Student: The target is large ribosomal subunit protein uL24: MLRNKPQPARHWLDLAPGDPVVVIAGKDKGKTGEVLRTIPEKHKIVVKGVNILKRHTKAGRSRGGVSVAQGGVVDFEAPLDYSNVMLVCPSCSRPTRTKHIILESGARALVCRHCDEPYERVRKTEAQ

The starting antibody Fv is: VH: QVQLQESGPGLVKPSETLSLTCTVSGFSVGDDDLHWVRQAPGKGLEWLGVIDVIGRTDYNTPFTSRLTISVDTSKNQFSLKLSSVTAADTAVYYCAREYRVGLDHWGQGTLVTVSS VL: EIVLTQSPDFQSVTPKEKVTITCRASQSVLASLHWYQQKPDQSPKLLIKHVTTLASGIPSRFSGSGSGTDFTLTINSLEAEDAATYYCQQLLSSPPTFGQGTKLEIK

The two are predicted to dock like this:
Amino acid sequence: MLRNKPQPARHWLDLAPGDPVVVIAGKDKGKTGEVLRTIPEKHKIVVKGVNILKRHTKAGRSRGGVSVAQGGVVDFEAPLDYSNVMLVCPSCSRPTRTKHIILESGARALVCRHCDEPYERVRKTEAQ
Amino acid sequence: QVQLQESGPGLVKPSETLSLTCTVSGFSVGDDDLHWVRQAPGKGLEWLGVIDVIGRTDYNTPFTSRLTISVDTSKNQFSLKLSSVTAADTAVYYCAREYRVGLDHWGQGTLVTVSS
Amino acid sequence: EIVLTQSPDFQSVTPKEKVTITCRASQSVLASLHWYQQKPDQSPKLLIKHVTTLASGIPSRFSGSGSGTDFTLTINSLEAEDAATYYCQQLLSSPPTFGQGTKLEIK
Repeated sequence: MLRNKPQPARHWLDLAPGDPVVVIAGKDKGKTGEVLRTIPEKHKIVVKGVNILKRHTKAGRSRGGVSVAQGGVVDFEAPLDYSNVMLVCPSCSRPTRTKHIILESGARALVCRHCDEPYERVRKTEAQ
Repeated sequence: QVQLQESGPGLVKPSETLSLTCTVSGFSVGDDDLHWVRQAPGKGLEWLGVIDVIGRTDYNTPFTSRLTISVDTSKNQFSLKLSSVTAADTAVYYCAREYRVGLDHWGQGTLVTVSS
Repeated sequence: EIVLTQSPDFQSVTPKEKVTITCRASQSVLASLHWYQQKPDQSPKLLIKHVTTLASGIPSRFSGSGSGTDFTLTINSLEAEDAATYYCQQLLSSPPTFGQGTKLEIK
């Protein structure tokens, strides 16, 4: 019984708006999207196009005295747990657990476990 | 030079457990994700499962109740056990390494026939 | 699970011709798409990784393109040794899946 079963590394919490992620568990498993925002105090994340719920717009008939004739339905991205997503490496497109390194420039970076490329938020372009 | 080689019985009776071992050289089983893939005669490739560098496993849905993948770092091997086999489990079984991107090295494959 | 559908299933081709094989995913796999070549009675061999990058030792007549759901493998000038079955594979979402395969034969 010498198995060390590490907890999810702190760096899975290093997600930020704009990061590409894939859902790894739940009803939206396999869907990809861009992080819209994070809710760190609740360990939640909002991902574009993921965890879409429907909400009926409120009708004024109970309080405002005006009834919405068609009872509008609005789609929205609801928060989901950080543990249900994983960063997608921009270099290899593999879902990745990352590790921290110090870049040649002295800056801190995350590194993709699969391809060993530093994770950078630079848009994929034809680099020269 | 990276090599993977499957070994195990070529014939297994229905309802028994299929057990295969992949012996690797040129790298350590703990360095890279290690996959099992099979191919029924005349058919395409079917992914079975993977064991990652920290020992976590992930299995294809039809096999979650029957499949076990494990590593033996002291022998530099990883293995597959598939329980309750039927004729539908007759296939060539491959072990493969995922290095950086994709399954870059495969074993030569071993045919396992399930027959009474 | 993400289904990969290849086209065509089978093609008989003349040496020196250009060959195009397509792979369509049931949902986006981003760029997590790889191609394998399997010659008769042999193991699969990684051909192209991450949509466009040739694996080590693969001739430059092979190329890949695409993104998201639509991908293409191209052989610019077919050689007799390219007679094989070709598979695409996605590694974005578990379970990883393969296309059904495309068999190329030489006329």

All structures and effects on binding here are computed, not measured, and reflect how a structure prediction judges the interface.

Numbering each chain sequentially, what does threonine in place of heavy Val53, in CDR-H2, do?

Tutor: It makes a better predicted binder and is carried forward. Valine only grazes target Arg113, and threonine has no lasting contact, so the contacts do not explain the gain. A polar side chain may simply suit this charged neighborhood better.

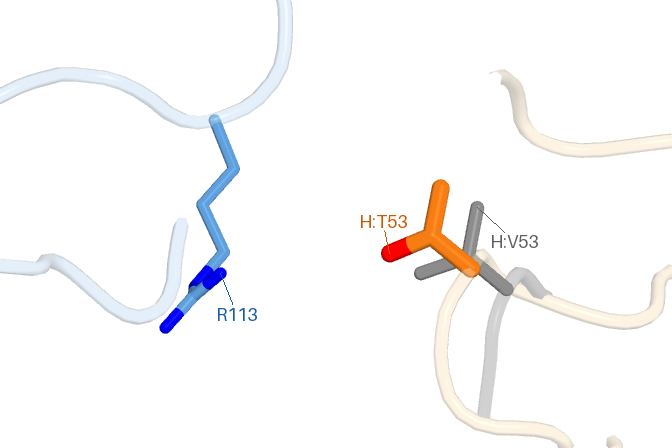
Threonine (orange, new) in place of heavy Val53 (gray, old), with target Arg113 in blue. These views use one predicted model apiece and draw its polar contacts as dashes; a bond that most other predictions lack is treated as absent in the text.

Student: What about histidine in place of light Leu92, in CDR-L3?

Tutor: That variant is a far poorer predicted binder than the best design so far. Leucine rests against target Val22, Thr32, Val88 and Pro95, a largely hydrophobic patch. With histidine, the antibody cannot be placed reliably, perhaps because a flat, polar ring fits that patch badly.

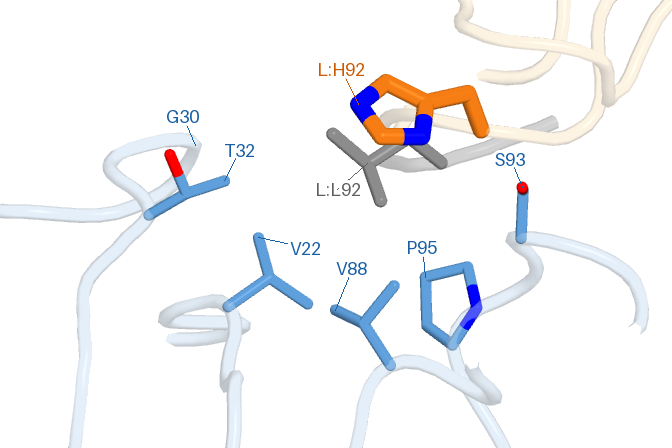
Histidine in place of light Leu92, with target Val22, Thr32, Val88 and Pro95.

Student: And proline in place of light His50, in CDR-L2?

Tutor: The edit is predicted to be neutral, and histidine stays. It lies against target Cys92 and hydrogen-bonds to target Ser93 and the backbone of Ser91 and Cys92, whereas proline just brushes Cys92. Those bonds may add little overall, as can happen when water makes an equally good partner.

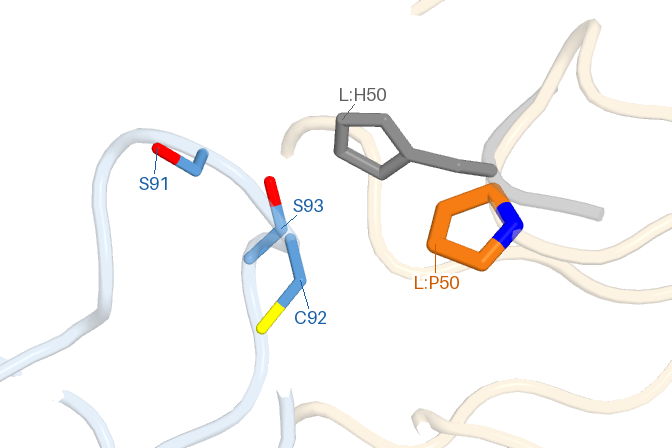
Proline in place of light His50, with target Ser91, Cys92 and Ser93.

Student: Suppose we have glutamate in place of heavy Asp33, in CDR-H1, and alanine in place of light Ser94, in CDR-L3?

Tutor: The calculation strongly disfavors the pair. In the best design so far, heavy Asp33 lightly touches target Arg94 and His114, and the backbone of light Ser94 hydrogen-bonds to target Lys29. The variant has no dependable pose, so I cannot tell whether the longer acid, the missing hydroxyl or both are responsible.

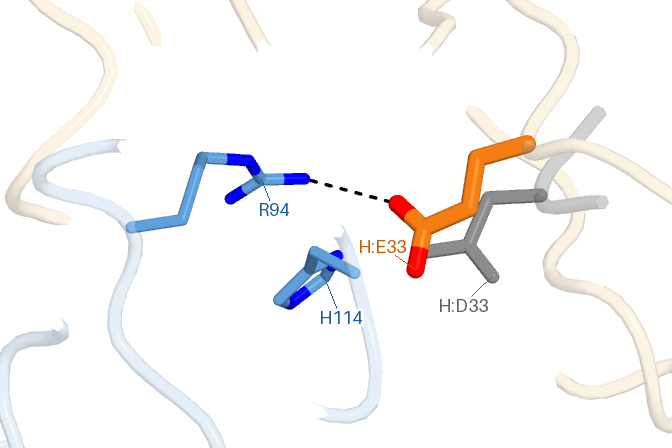
Glutamate in place of heavy Asp33, with target Arg94 and His114.

Student: How does glycine in place of light Leu92 fare?

Tutor: It is expected to be a much weaker binder, and its position on the target is uncertain. Glycine has no side chain to cover the patch around target Val22 and Val88, and it can loosen a loop. Together with the histidine result, this suggests that the site needs nonpolar bulk of a suitable shape.

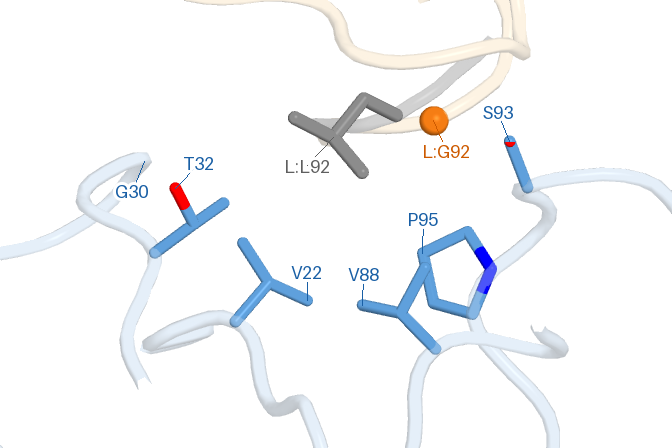
Glycine in place of light Leu92, laid onto the earlier pose, with target Val22, Thr32, Val88 and Pro95.

Student: What happens with tyrosine in place of light Leu30, in CDR-L1?

Tutor: This is predicted to be highly deleterious. Leucine sits against target Thr32 and Val88, sharing the surface that light Leu92 uses. No convincing arrangement emerges with tyrosine, whose longer, rigid side chain may be hard to accommodate there.

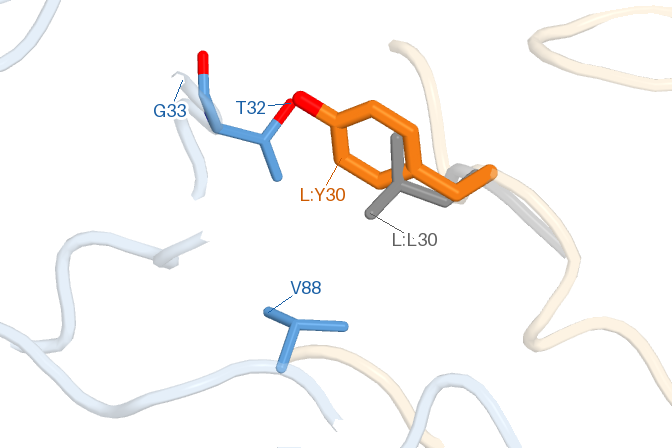
Tyrosine in place of light Leu30, laid onto the earlier pose, with target Thr32, Gly33 and Val88.

Student: What about tyrosine in place of heavy Asp33, with phenylalanine in place of heavy Arg100, in CDR-H3?

Tutor: Together they give a much poorer predicted binder, with no trustworthy pose. Heavy Arg100 forms a salt bridge with target Asp116, packs against Cys115 and hydrogen-bonds to its backbone, and makes a backbone-to-backbone bond with target His114. Phenylalanine cannot supply that charge pairing. But heavy Asp33 also loses its charge near target Arg94, so neither edit can be singled out.

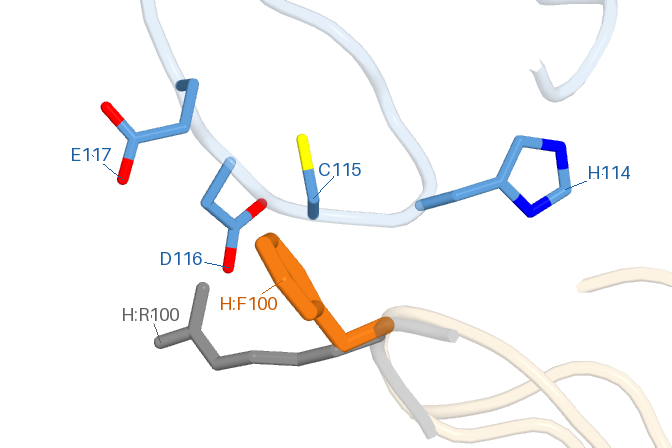
Phenylalanine in place of heavy Arg100, laid onto the earlier pose, with target His114, Cys115 and Asp116.

Student: And proline in place of light Leu30?

Tutor: It is heavily disfavored by the calculation. Leucine's packing against target Thr32 and Val88 gives way to an unsettled complex. Proline is nonpolar, but it reaches less far and constrains the backbone. Since tyrosine also fares badly, shape seems to matter here as well as hydrophobicity.

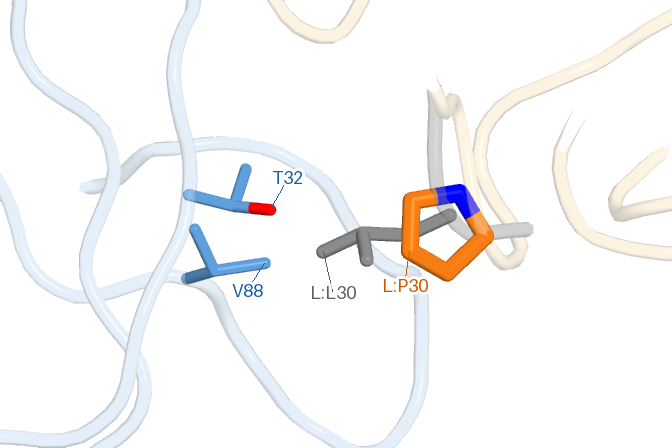
Proline in place of light Leu30, laid onto the earlier pose, with target Thr32 and Val88.

Student: What does tyrosine in place of light Ser93, in CDR-L3, do?

Tutor: A far weaker binder is expected. Serine only skims target Lys29 and Gly30, yet with tyrosine the antibody finds no clear placement. Such faint contacts hardly explain the loss, though there may be too little room for a ring.

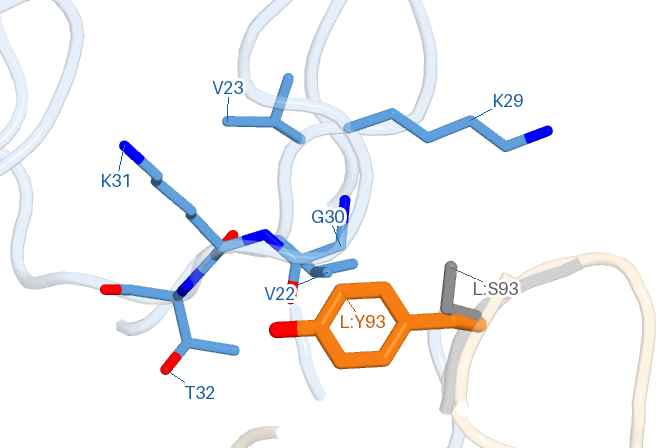
Tyrosine in place of light Ser93, laid onto the earlier pose, with target Val22, Lys29, Gly30 and Lys31.

Student: How about tyrosine in place of heavy Arg100, on its own?

Tutor: That edit is predicted to be strongly deleterious, and it leaves the pose in doubt. Tyrosine can donate a hydrogen bond, but it cannot replace the salt bridge to target Asp116. With heavy Asp33 untouched, this variant isolates position 100, where arginine's charge and flexible reach probably both count.

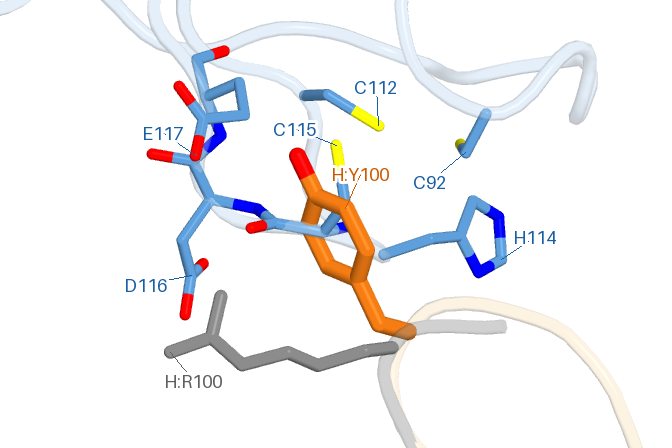
Tyrosine in place of heavy Arg100, laid onto the earlier pose, with target His114, Cys115 and Asp116.

Student: And arginine in place of light Ser94?

Tutor: The variant is a far poorer predicted binder. Serine bonds to target Lys29 through its backbone, which arginine could in principle do too, but no reliable complex results. A plausible reason is that it brings a bulky positive group close to that lysine.

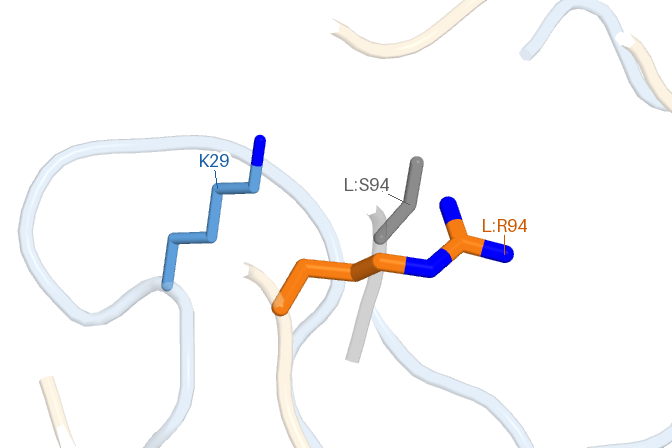
Arginine in place of light Ser94, with target Lys29.

Student: What comes of aspartate in place of heavy Ile54, in CDR-H2, with lysine in place of light Ala31, in CDR-L1?

Tutor: This is expected to be a stronger binder, and both edits join the best design so far. Isoleucine has no consistent partner, while aspartate forms a salt bridge with target Arg113. Light Lys31, like the alanine, merely grazes target Ser93, and light His50 loses its bond to the backbone of target Ser91. The new charge pair is a plausible contributor, but neither edit is tested alone.

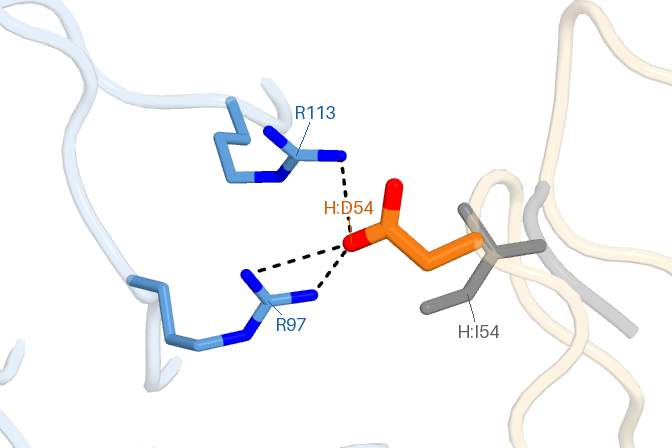
Aspartate in place of heavy Ile54, with target Arg97 and Arg113.

Student: What about tryptophan in place of heavy Glu98, in CDR-H3?

Tutor: The calculation disfavors it by a wide margin. Glutamate makes a salt bridge with target Arg94, and the tryptophan variant cannot be positioned with confidence. Losing the charge, adding a large ring or both could account for that.

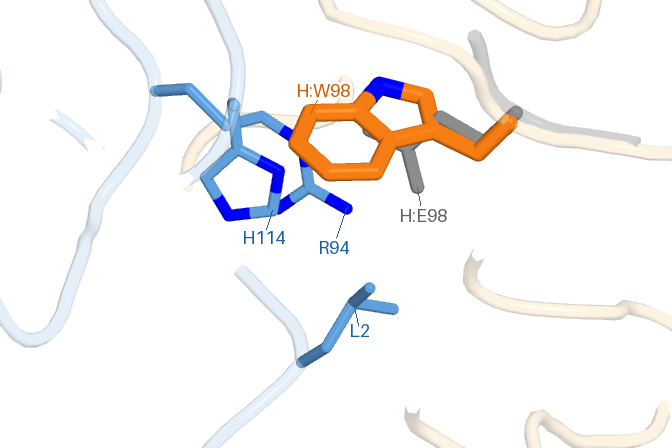
Tryptophan in place of heavy Glu98, laid onto the earlier pose, with target Leu2, Arg94 and His114.

Student: And isoleucine in place of heavy Arg56, in CDR-H2?

Tutor: Predicted binding is about the same, so arginine remains. It sits near the similarly charged target Arg97, which isoleucine scarcely touches. Removing that apparent repulsion brings no clear benefit, perhaps because flexible, solvated arginines can tolerate each other.

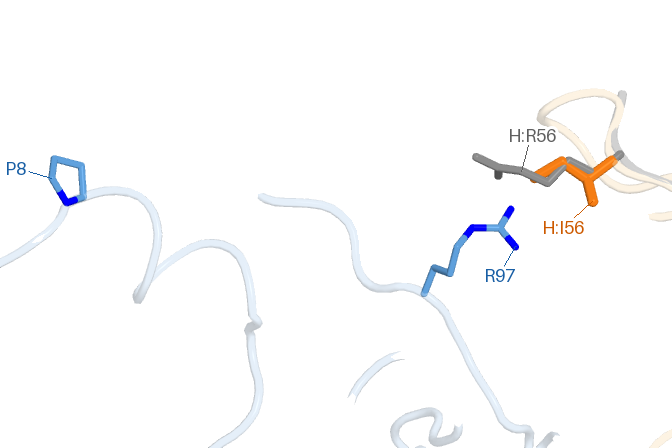
Isoleucine in place of heavy Arg56, with target Pro8 and Arg97.

Student: How does glutamate in place of heavy Asp52, in the same loop, fare?

Tutor: It is predicted to be beneficial and is kept. Aspartate makes only glancing contact with target Arg97, whereas glutamate forms salt bridges with target Arg97 and Arg113. The pose shifts, and heavy Asp33 also gains a salt bridge to Arg113. The extra methylene may help the heavy chain's acids settle around these arginines.

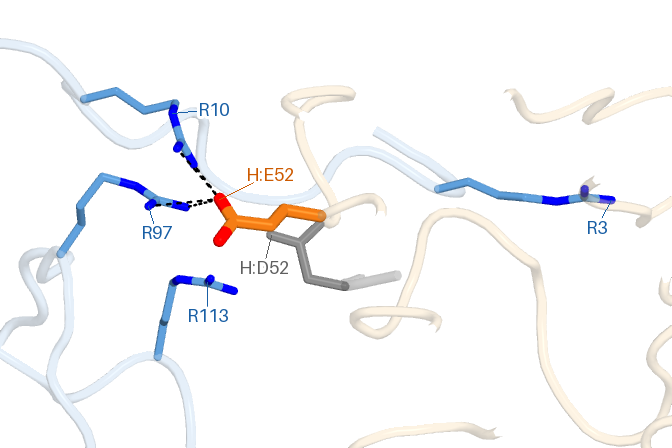
Glutamate in place of heavy Asp52, with target Arg3, Arg10, Arg97 and Arg113.

Student: Suppose aspartate returns in place of heavy Glu52, along with aspartate in place of heavy Arg56?

Tutor: That gives a poorer predicted binder, and neither edit is kept. Heavy Asp52 here retains the salt bridges to target Arg97 and Arg113, so length is not essential for reaching them. Heavy Asp56 removes the like charge but only brushes Arg97, and heavy Arg100 gains packing against target Cys115. These contacts do not explain the decline, and the edits' effects cannot be separated.

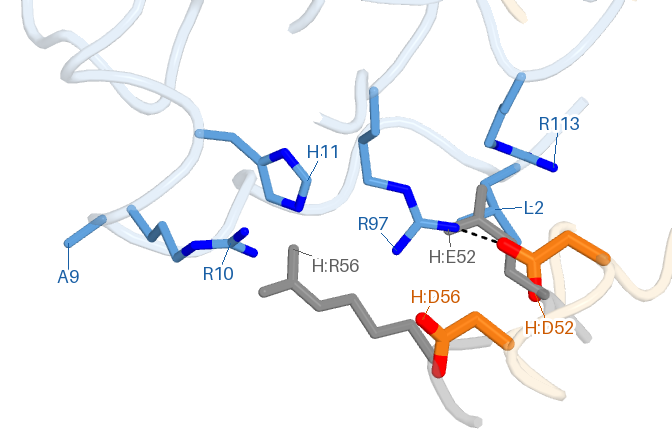
Aspartates in place of heavy Glu52 and Arg56, with target residues including Arg10, Arg97 and Arg113.

Student: What about glutamine in place of heavy Asp54, with asparagine in place of light Ser32, in CDR-L1?

Tutor: The variant is expected to be a much weaker binder. Heavy Asp54 pairs with target Arg97 in the best design so far, while glutamine just skims target Arg113. Light Asn32 keeps serine's packing against target Ser93 and the hydrogen bond to its backbone.

The pose also moves. Heavy Glu52 loses its salt bridges, and heavy Asp33 switches from target Arg113 to Arg94. Heavy Asp58 gains a salt bridge to target Lys29, and light Ser93 a hydrogen bond to the backbone of target Gly30. These apparently do not offset the disrupted acidic cluster, although either edit could contribute.

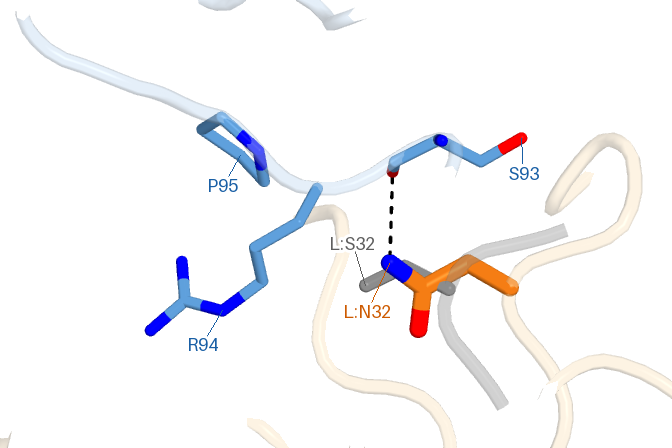
Asparagine in place of light Ser32, with target Ser93, Arg94 and Pro95.

Student: Which design ranks highest overall?

Tutor: It has threonine in place of heavy Val53, aspartate in place of heavy Ile54, glutamate in place of heavy Asp52 and lysine in place of light Ala31. It is a far better predicted binder than the start, with moderate confidence in the modelled interface.

Its sequence is: VH: QVQLQESGPGLVKPSETLSLTCTVSGFSVGDDDLHWVRQAPGKGLEWLGVIETDGRTDYNTPFTSRLTISVDTSKNQFSLKLSSVTAADTAVYYCAREYRVGLDHWGQGTLVTVSS VL: EIVLTQSPDFQSVTPKEKVTITCRASQSVLKSLHWYQQKPDQSPKLLIKHVTTLASGIPSRFSGSGSGTDFTLTINSLEAEDAATYYCQQLLSSPPTFGQGTKLEIK

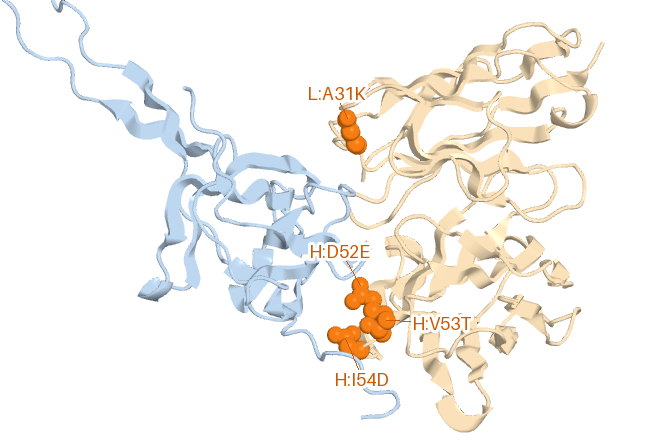
The final complex, with the target pale blue, the binder pale orange and side chains that differ from the start as orange spheres.

Student: So what does this target want from a binder?

Tutor: The predictions favor heavy-chain acids facing the target's arginines: Glu52 with Arg97 and Arg113, Asp54 with Arg97, Asp33 with Arg113, and Glu98 with Arg94. Heavy Arg100 supplies the opposite charge for target Asp116, heavy Val101 lies against target Cys92 and Arg94, and threonine is preferred to valine at heavy 53.

On the light chain, they favor leucines at 30 and 92 over the patch around target Thr32 and Val88, with small residues at light 93 and 94. Light Gln27, Ser32 and Leu91 add hydrogen bonds to target Gly30, Ser93 and Arg94, respectively.

Light 50 and heavy 56 each tolerate the single edit tried. The predictions argue against shortening either patch-covering leucine or swapping it for a ring, putting bulky residues at light 93 or 94, and trading the charges at heavy 98 and 100 for aromatics.